# Substitutions in an antibody Fv against GroES

The target is the bacterial co-chaperonin GroES: MMADKLNVTPLHDRVIVKPAPAEEKTSSGLIIPDTAKEKPQRGTVVAAGPGKKDEPVTVKEGDTVLYGKYAGTEIQIDGNDYLIMRESDILAIV

The starting design, numbered sequentially along each chain: VH: QVQLQQPGTELVNPGASLKMSCKTSGYTSIKAEIHWVKQTPGQGLEWIGAIDAKTGKISYSQKFKGKATLTTDTSSSTAYMQLSSLTSEDSAVYYCARPHSADKTYWGQGTSVTVSS VL: QIVLTQSPSSLAVSVGEKVTLSCKSSQSLFNSLEQKNHLAWYQQKSGRSPKLLLHWASERASGVPDRFTGSGSGTDFTLTISSVKAEDLAVYYCQQPLDDLWTFGGGTKLEIK

Co-folded model of the target and the binder:
């Protein structure tokens, strides 16, 4: 389990998210507002920055989160694909 | 850096079909949608449709259903659009585009299609 | 089906003038879950691919000058160029970029006197 930690520490309010596998994307029971027009994406936080002065990041490693389709920038770390985003890009912890 | 490569020009006969390519170079394994946009001279941008290279989901504009067919070849990182039953109204520049994030969409340089009379 | 209506269809202004371009949507573009308006603005110069200027109605894309600002919410949106430069000669399009159906406005052609 110690080998699951990334060698990367996000700065400030940045968060690294592993997108859920395709089969986990079909979440039922979640109510999507009509104005969303698009299903939010699901993923797991794999690293979170310390936050800003007096504004600590509230998501933490291991959280399952929802985020918008256009949230984050694609990065590759040690051959694995992740998204790096701001905490404000995260819509909910589930 | 992501780049989209499209052929520059295509000259085709009326009634024929044309399959044009959009090859992606660079890293894009999560953000896998490819959109296609038509622009005729003096007209605006018209969305044709999109294909998600990872999930296989395809969406078409109602206007282009039956005219355009979207496919991908994952092994070559290439998306394709086929236009059927070409007429002079299909003469246009066709762009492919890949949305990456809210503040970044990659665009090809466009393929100029001329349907000869 | 969302329709985006841009006005004016064209205008000509002098360098240094302020320009205001309108985009009106047939349906609200506000996403209450994200708290964002899904409206983008593009600039297209002759012979070039479209270039993203603004996203989420008011957020500038990287490298876009401060003279370009966006405002509005819901169905009414505005692109303002505070002091037009000669290089701003282009057609400007608004766009809603949802993945199932992109919509473009008809464009506003900006000419320099």
């Amino acid at each position: 389990m110690m080998a699951d930690k990334l060698n990367v520490t996000p700065l400030h309010d940045r968060v690294i998210v592993k997108p859920a596998p395709a089969e986990e994307k079909t979440s039922s029971g979640l109510i999507i507002p009509d104005t969303a027009k698009e299903k939010p994406q699901r993923g797991t936080v794999v690293a979170a920055g310390p936050g800003k002065k007096d504004e600590p990041v509230t998501v933490k490693e291991g959280d399952t989160v929802l985020y918008g389709k256009y949230a984050g920038t694609e990065i590759q770390i040690d051959g694995n694909d992740y998204l790096i985003m701001r905490e404000s890009d995260i819509l909910a912890i589930v | 850096q992501v780049q989209l490569q499209q052929p520059g020009t295509e000259l085709v006969n009326p009634g024929a079909s044309l399959k044009m390519s959009c090859k992606t170079s660079g890293y894009t394994s999560i953000k896998a949608e490819i959109h296609w946009v038509k622009q005729t001279p003096g007209q605006g941008l018209e969305w044709i449709g999109a294909i998600d290279a990872k999930t296989g989901k395809i969406s078409y504009s109602q206007k282009f259903k039956g005219k355009a067919t979207l496919t991908t070849d994952t092994s070559s990182s290439t998306a394709y659009m086929q236009l059927s039953s070409l007429t002079s109204e299909d003469s246009a520049v066709y762009y492919c585009a890949r949305p990456h994030s809210a503040d970044k969409t990659y665009w090809g340089q466009g393929t100029s299609v001329t349907v000869s009379s | 089906q969302i329709v985006l209506t841009q006005s004016p269809s064209s205008l000509a202004v002098s360098v240094g003038e302020k320009v205001t371009l309108s985009c009106k949507s047939s349906q609200s573009l506000f996403n209450s879950l994200e708290q964002k308006n899904h409206l983008a603005w593009y600039q297209q110069k002759s012979g070039r691919s479209p270039k993203l200027l603004l996203h989420w109605a008011s957020e500038r894309a990287s490298g876009v000058p401060d003279r370009f600002t966006g405002s509005g919410s819901g169905t009414d949106f505005t692109l303002t160029i505070s002091s037009v430069k000669a290089e701003d000669l282009a057609v400007y399009y608004c766009q809603q970029p949802l993945d199932d159906l992109w919509t473009f406005g008809g464009g506003t052609k900006l000419e320099i006197k």

All structures and binding effects here are computed, not measured.

## VH Y27→F/I30→N

Would VH Y27→F/I30→N likely compromise the binder's hold?

Prediction: Yes, severely. In CDR-H1, Y27 hydrogen-bonds to target D81, while I30 nestles against target P19, Y82 and L83. The variant cannot be placed reliably, so blaming the missing hydroxyl or lost hydrophobic packing is only an inference.

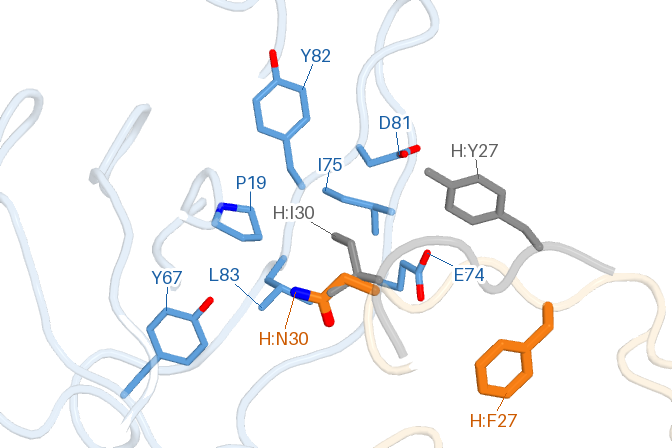
VH Y27→F/I30→N laid onto the earlier design's pose near target P19, D81 and L83, with old side chains gray, new ones orange and target residues blue. Here and below, any dashes link polar atoms that lie close in one sampled model; a bond that most other predictions lack is treated as absent in the text.

## VH K31→R/VL D99→N

Does VH K31→R/VL D99→N improve affinity?

Prediction: Yes, affinity improves. Arginine keeps lysine's hydrogen bonds, adds one to the target K69 backbone and lies against target Y70 and L83. In CDR-L3, asparagine removes a negative charge beside target E38 and bonds to the target K37 backbone. Either change could help, and both enter the working design.

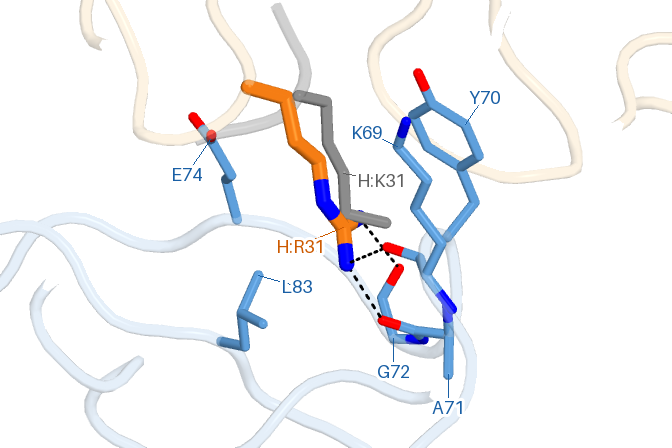
VH K31→R beside target K69, Y70, A71 and L83.

## VH I30→V/VL N99→D

Is VH I30→V/VL N99→D a stronger or weaker binder than the working design?

Prediction: A far weaker one. The shorter valine no longer reaches target Y82 or L83. Aspartate gains a salt bridge to target K69 but again puts negative charge near target E38. Lost packing and renewed repulsion plausibly outweigh the bridge.

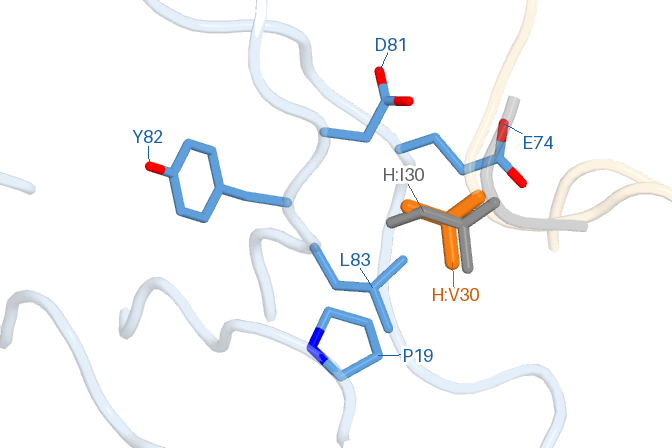
VH I30→V near target P19, Y82 and L83.

## VH I30→L/S101→L

Does binding get better or worse with VH I30→L/S101→L?

Prediction: Much worse, most likely. VH L30 loses target Y82. In CDR-H3, L101 presses against target G72, T73, E74 and L83, where serine made little contact, while VH R31 loses hydrogen bonds to that stretch. The added bulk may displace the arginine.

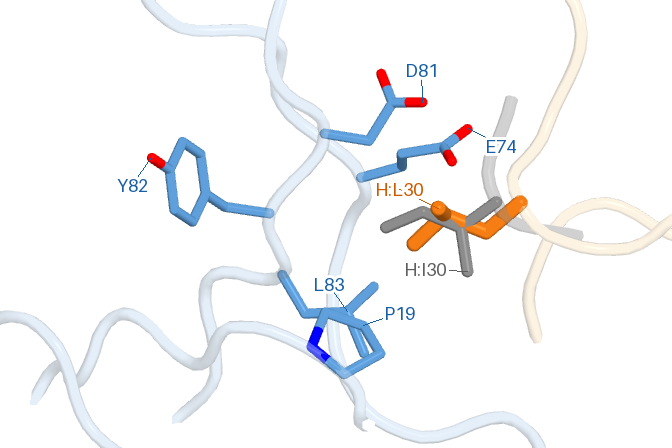
VH I30→L among target P19, E74, Y82 and L83.

## VL L33→F/H38→R

Would VL L33→F/H38→R be a stronger or weaker candidate?

Prediction: Weaker, it seems. In CDR-L1, phenylalanine retains target P40 and L91 but gives up target I32 and A36, and neighboring hydrogen bonds disappear. Arginine turns histidine's glancing contact with target E38 into a salt bridge, apparently without compensating.

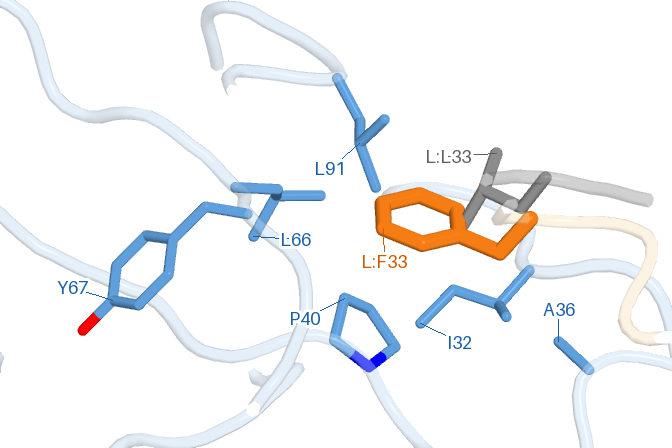
VL L33→F near target I32, A36, P40 and L91.

## VL N31→Q/L33→Q

Is VL N31→Q/L33→Q likely to loosen the hold on GroES?

Prediction: Yes, probably. VL Q31 still bonds to the target backbone, but VL Q33 only grazes target P40 and L91, which leucine covered. A polar amide presumably suits this hydrophobic patch poorly. VL S32 also loses its bonds to the target T35 backbone.

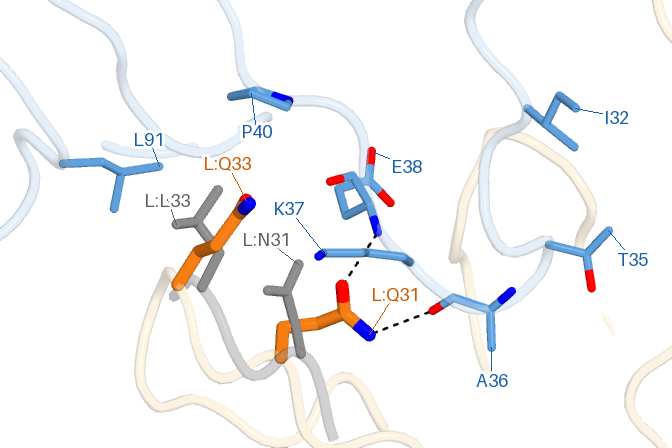
VL N31→Q/L33→Q beside target A36, E38, P40 and L91.

## VH R31→K/P99→S

Could you tell me whether VH R31→K/P99→S improves affinity?

Prediction: No, affinity drops. Lysine forfeits arginine's contacts with target K69, Y70 and L83, and serine in CDR-H3 scarcely reaches the target Y70 ring that proline rested against. Both strip packing from that tyrosine, a plausible cause.

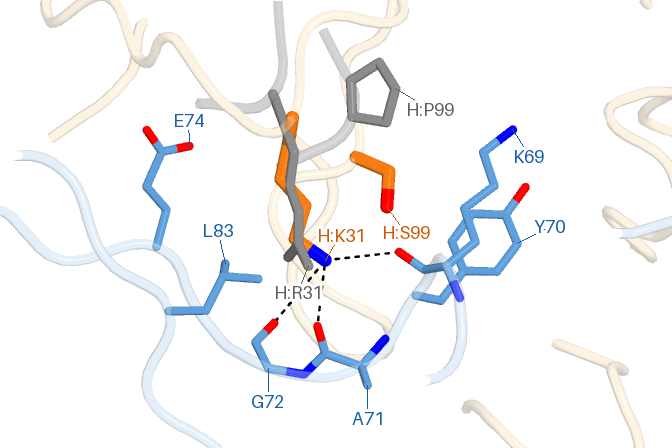
VH R31→K/P99→S around target K69, Y70 and L83.

## VL N31→F/N99→S

Which better describes VL N31→F/N99→S: a stronger binder or a weaker one?

Prediction: Neither; it binds about equally. Phenylalanine trades a hydrogen bond to target A36 for packing against target K37. Serine loses the bond to target K37 but bonds to target E38 and, like asparagine, is uncharged. The working design stays unchanged.

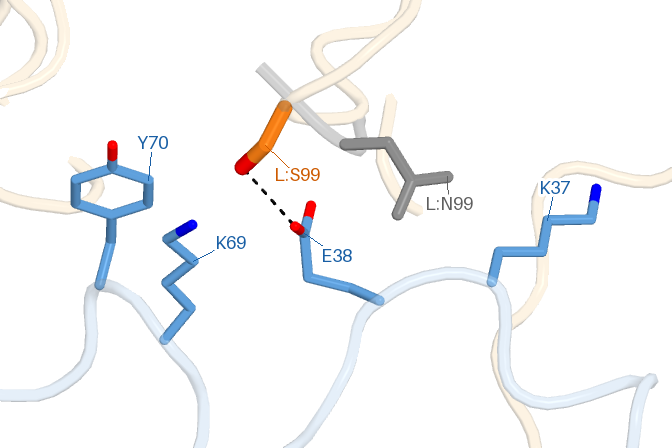
VL N99→S beside target K37, E38 and K69.

## VH A102→V/VL N31→D

Can you tell me whether binding gets worse or better with VH A102→V/VL N31→D?

Prediction: Better, most likely. Valine in CDR-H3 preserves the backbone hydrogen bond with target Y70 and adds nonpolar contact there. Aspartate shifts its position's hydrogen bond from the backbone of target A36 to that of K37, whose positive charge may also suit it. Both substitutions are carried forward.

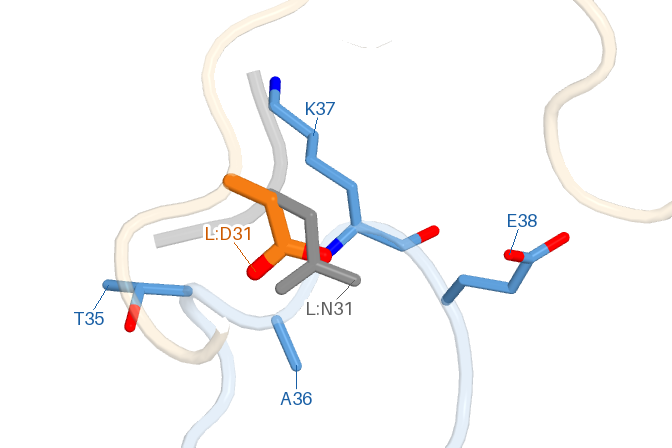
VL N31→D next to target A36 and K37.

## VH T28→A/S101→R

Would VH T28→A/S101→R make a stronger or weaker candidate?

Prediction: Neither; it seems equivalent. Alanine, like threonine, only brushes target E74. Arginine lies closer against target G72 and T73 than serine did, with no evident net benefit. Neither is kept.

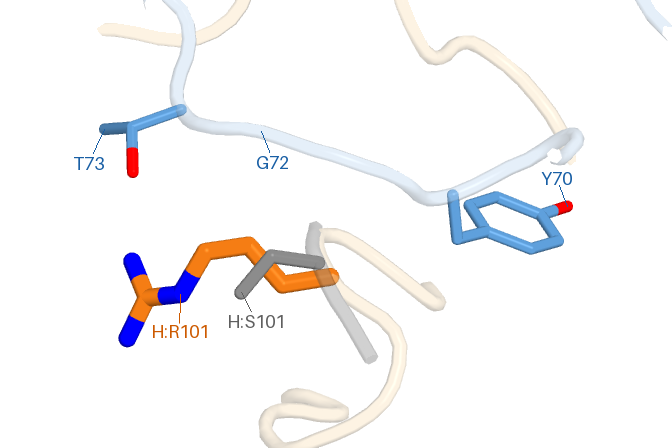
VH S101→R near target Y70, G72 and T73.

## VH I30→Y/VL L33→Y

Would VH I30→Y/VL L33→Y compromise the hold on the target?

Prediction: Yes, it likely would. VH Y30 loses contact with target D81 and Y82, while VL Y33 leaves target A36, P40 and L91 for I32. Large rings seem to fit these patches less well than branched aliphatic side chains.

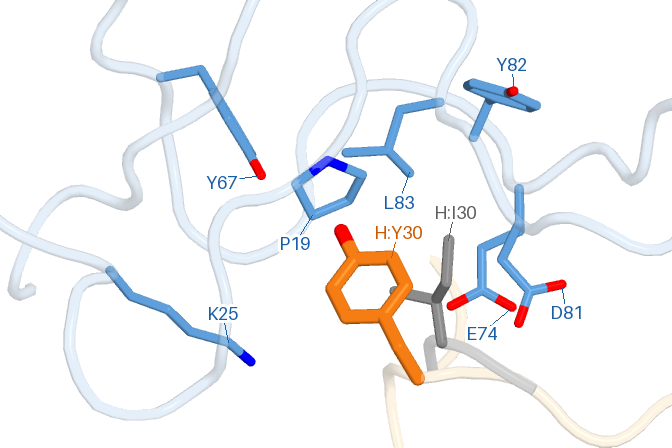
VH I30→Y among target P19, D81, Y82 and L83.

## VH S29→G/VL F30→P

Does affinity improve with VH S29→G/VL F30→P?

Prediction: No, it drops sharply. Glycine loses serine's hydrogen bonds to target E74 and D81. Proline meets target A36 where phenylalanine hardly engaged GroES, but VL S28 and D31 lose their bonds to target K37, suggesting a distorted CDR-L1.

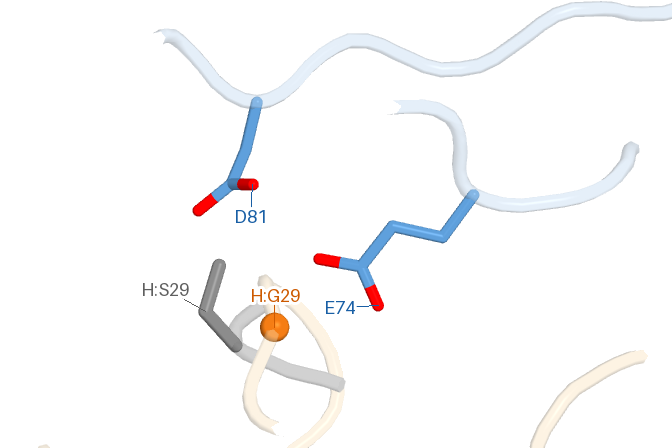
VH S29→G beside target E74 and D81.

## VH S101→E/VL S28→W

Is VH S101→E/VL S28→W stronger or weaker than the working design?

Prediction: Weaker. Glutamate gains a hydrogen bond to target T73, but VH R31 loses one to target Y70. Tryptophan gives up the VL S28 backbone bond to target K37, and its bulk finds little to touch in exchange.

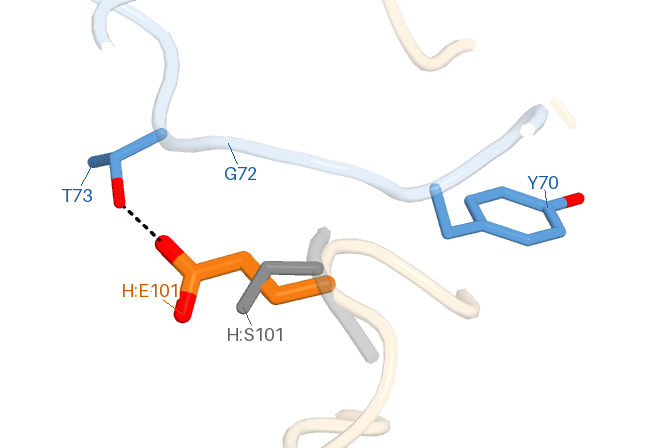
VH S101→E near target G72 and T73.

## VH S29→F/V102→P

Can you tell me, please, whether binding to GroES gets worse or better with the VH S29→F/V102→P variant?

Prediction: Far worse, most likely. No dependable bound arrangement emerges, so the explanation rests on chemistry. Phenylalanine lacks the hydroxyl that bonded to target D81, and proline, with no backbone NH, may disrupt the backbone pairing with target Y70.

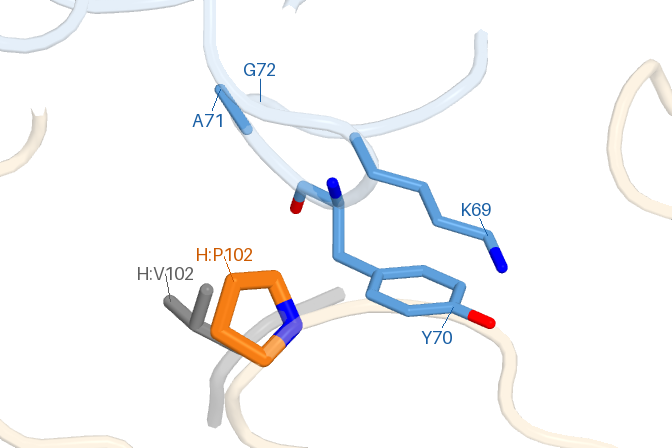
VH V102→P near target K69, Y70 and A71.

## VH R31→I/VL D31→L

Would VH R31→I/VL D31→L be a stronger or weaker candidate for binding GroES?

Prediction: Much weaker, it seems. Arginine bonded to the backbone of target Y70, A71 and G72, and aspartate to that of target K37. Hydrocarbon side chains cannot do this, a plausible explanation, though the variant's placement is too uncertain to show its contacts.

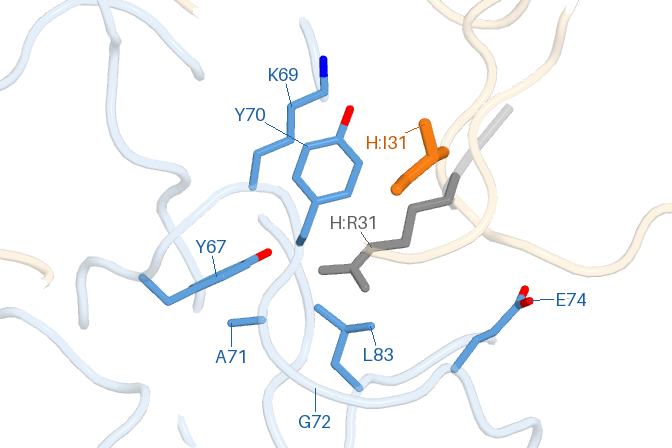
VH R31→I beside target Y70, A71 and G72.

## VH P99→M/VL D100→Y

Is VH P99→M/VL D100→Y likely to weaken the binder's hold?

Prediction: Yes, greatly. Methionine still contacts target Y70, but tyrosine in CDR-L3 loses aspartate's salt bridge to target K69 and hydrogen bond to target Y70. Bonds to target K37 and D81 also vanish, hinting that the larger side chains shift the wider interface.

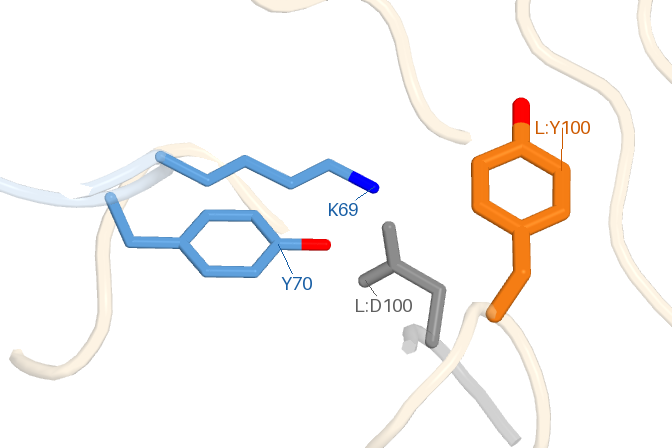
VL D100→Y near target K69 and Y70.

## VH T28→G/VL D100→T

Could you say whether VH T28→G/VL D100→T improves affinity?

Prediction: Yes, it does. Threonine replaces the salt bridge to target K69 with a hydrogen bond and leaves target Y70. Glycine makes little contact but may let CDR-H1 resettle: VH S29 gains a backbone bond to target D81 as VH Y27 lets go, and VH H100 bonds to target E74. These trades do not clearly explain the gain. Both substitutions join the working design.

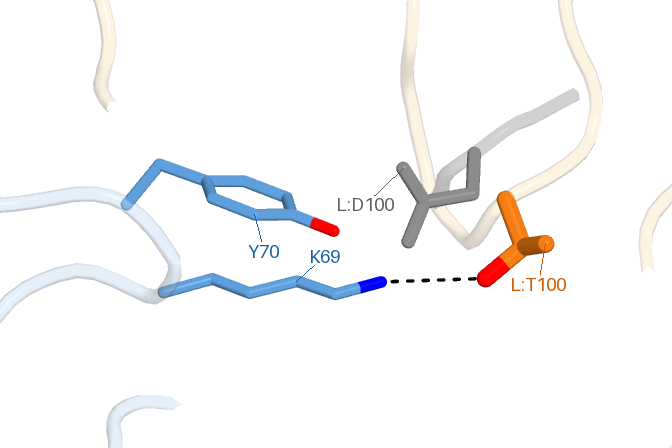
VL D100→T near target K69 and Y70.

## VL H38→F/L98→Y

Which describes VL H38→F/L98→Y: stronger than the working design, or weaker?

Prediction: Far weaker. Phenylalanine loses histidine's contact with target K37, while tyrosine keeps target K37 but loses leucine's contact with target E38. CDR-L1 packing against target T35 and A36 also recedes, perhaps because the larger rings fit poorly.

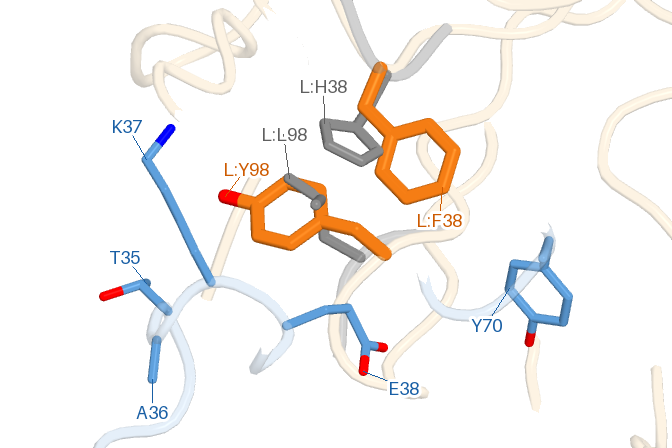
VL H38→F/L98→Y around target T35, A36, K37 and E38.

## What GroES wants from a binder

The best design carries VH T28→G/K31→R/A102→V and VL N31→D/D99→N/D100→T. It has a confidently modelled interface and is predicted to bind far better than the start.

Its sequence: VH: QVQLQQPGTELVNPGASLKMSCKTSGYGSIRAEIHWVKQTPGQGLEWIGAIDAKTGKISYSQKFKGKATLTTDTSSSTAYMQLSSLTSEDSAVYYCARPHSVDKTYWGQGTSVTVSS VL: QIVLTQSPSSLAVSVGEKVTLSCKSSQSLFDSLEQKNHLAWYQQKSGRSPKLLLHWASERASGVPDRFTGSGSGTDFTLTISSVKAEDLAVYYCQQPLNTLWTFGGGTKLEIK

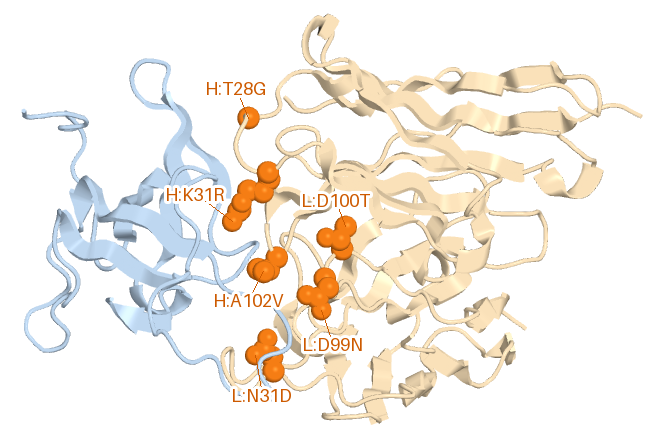
The final complex, with GroES pale blue, the binder pale orange and side chains that differ from the start as orange spheres.

Because substitutions come in pairs, preferences at single positions are inferred. In VH, the predictions favor isoleucine at 30 against target P19, Y82 and L83, serine at 29 to bond with target D81, and arginine at 31 to reach the backbone around target Y70. Compact, nonpolar VH P99 and V102 suit that tyrosine.

In VL, they favor leucine at 33 against target P40 and L91, and D31, H38 and L98 around target K37. VL 99 suits a small, neutral polar residue beside target E38, and VL 100 a threonine that bonds to target K69.

The predictions discourage even conservative replacements of VH I30, larger rings at VL 33, 38, 98 or 100, negative charge at VL 99, and new prolines in loops that hydrogen-bond through their backbone. They favor preserving close packing and backbone hydrogen bonds over adding a salt bridge at their expense.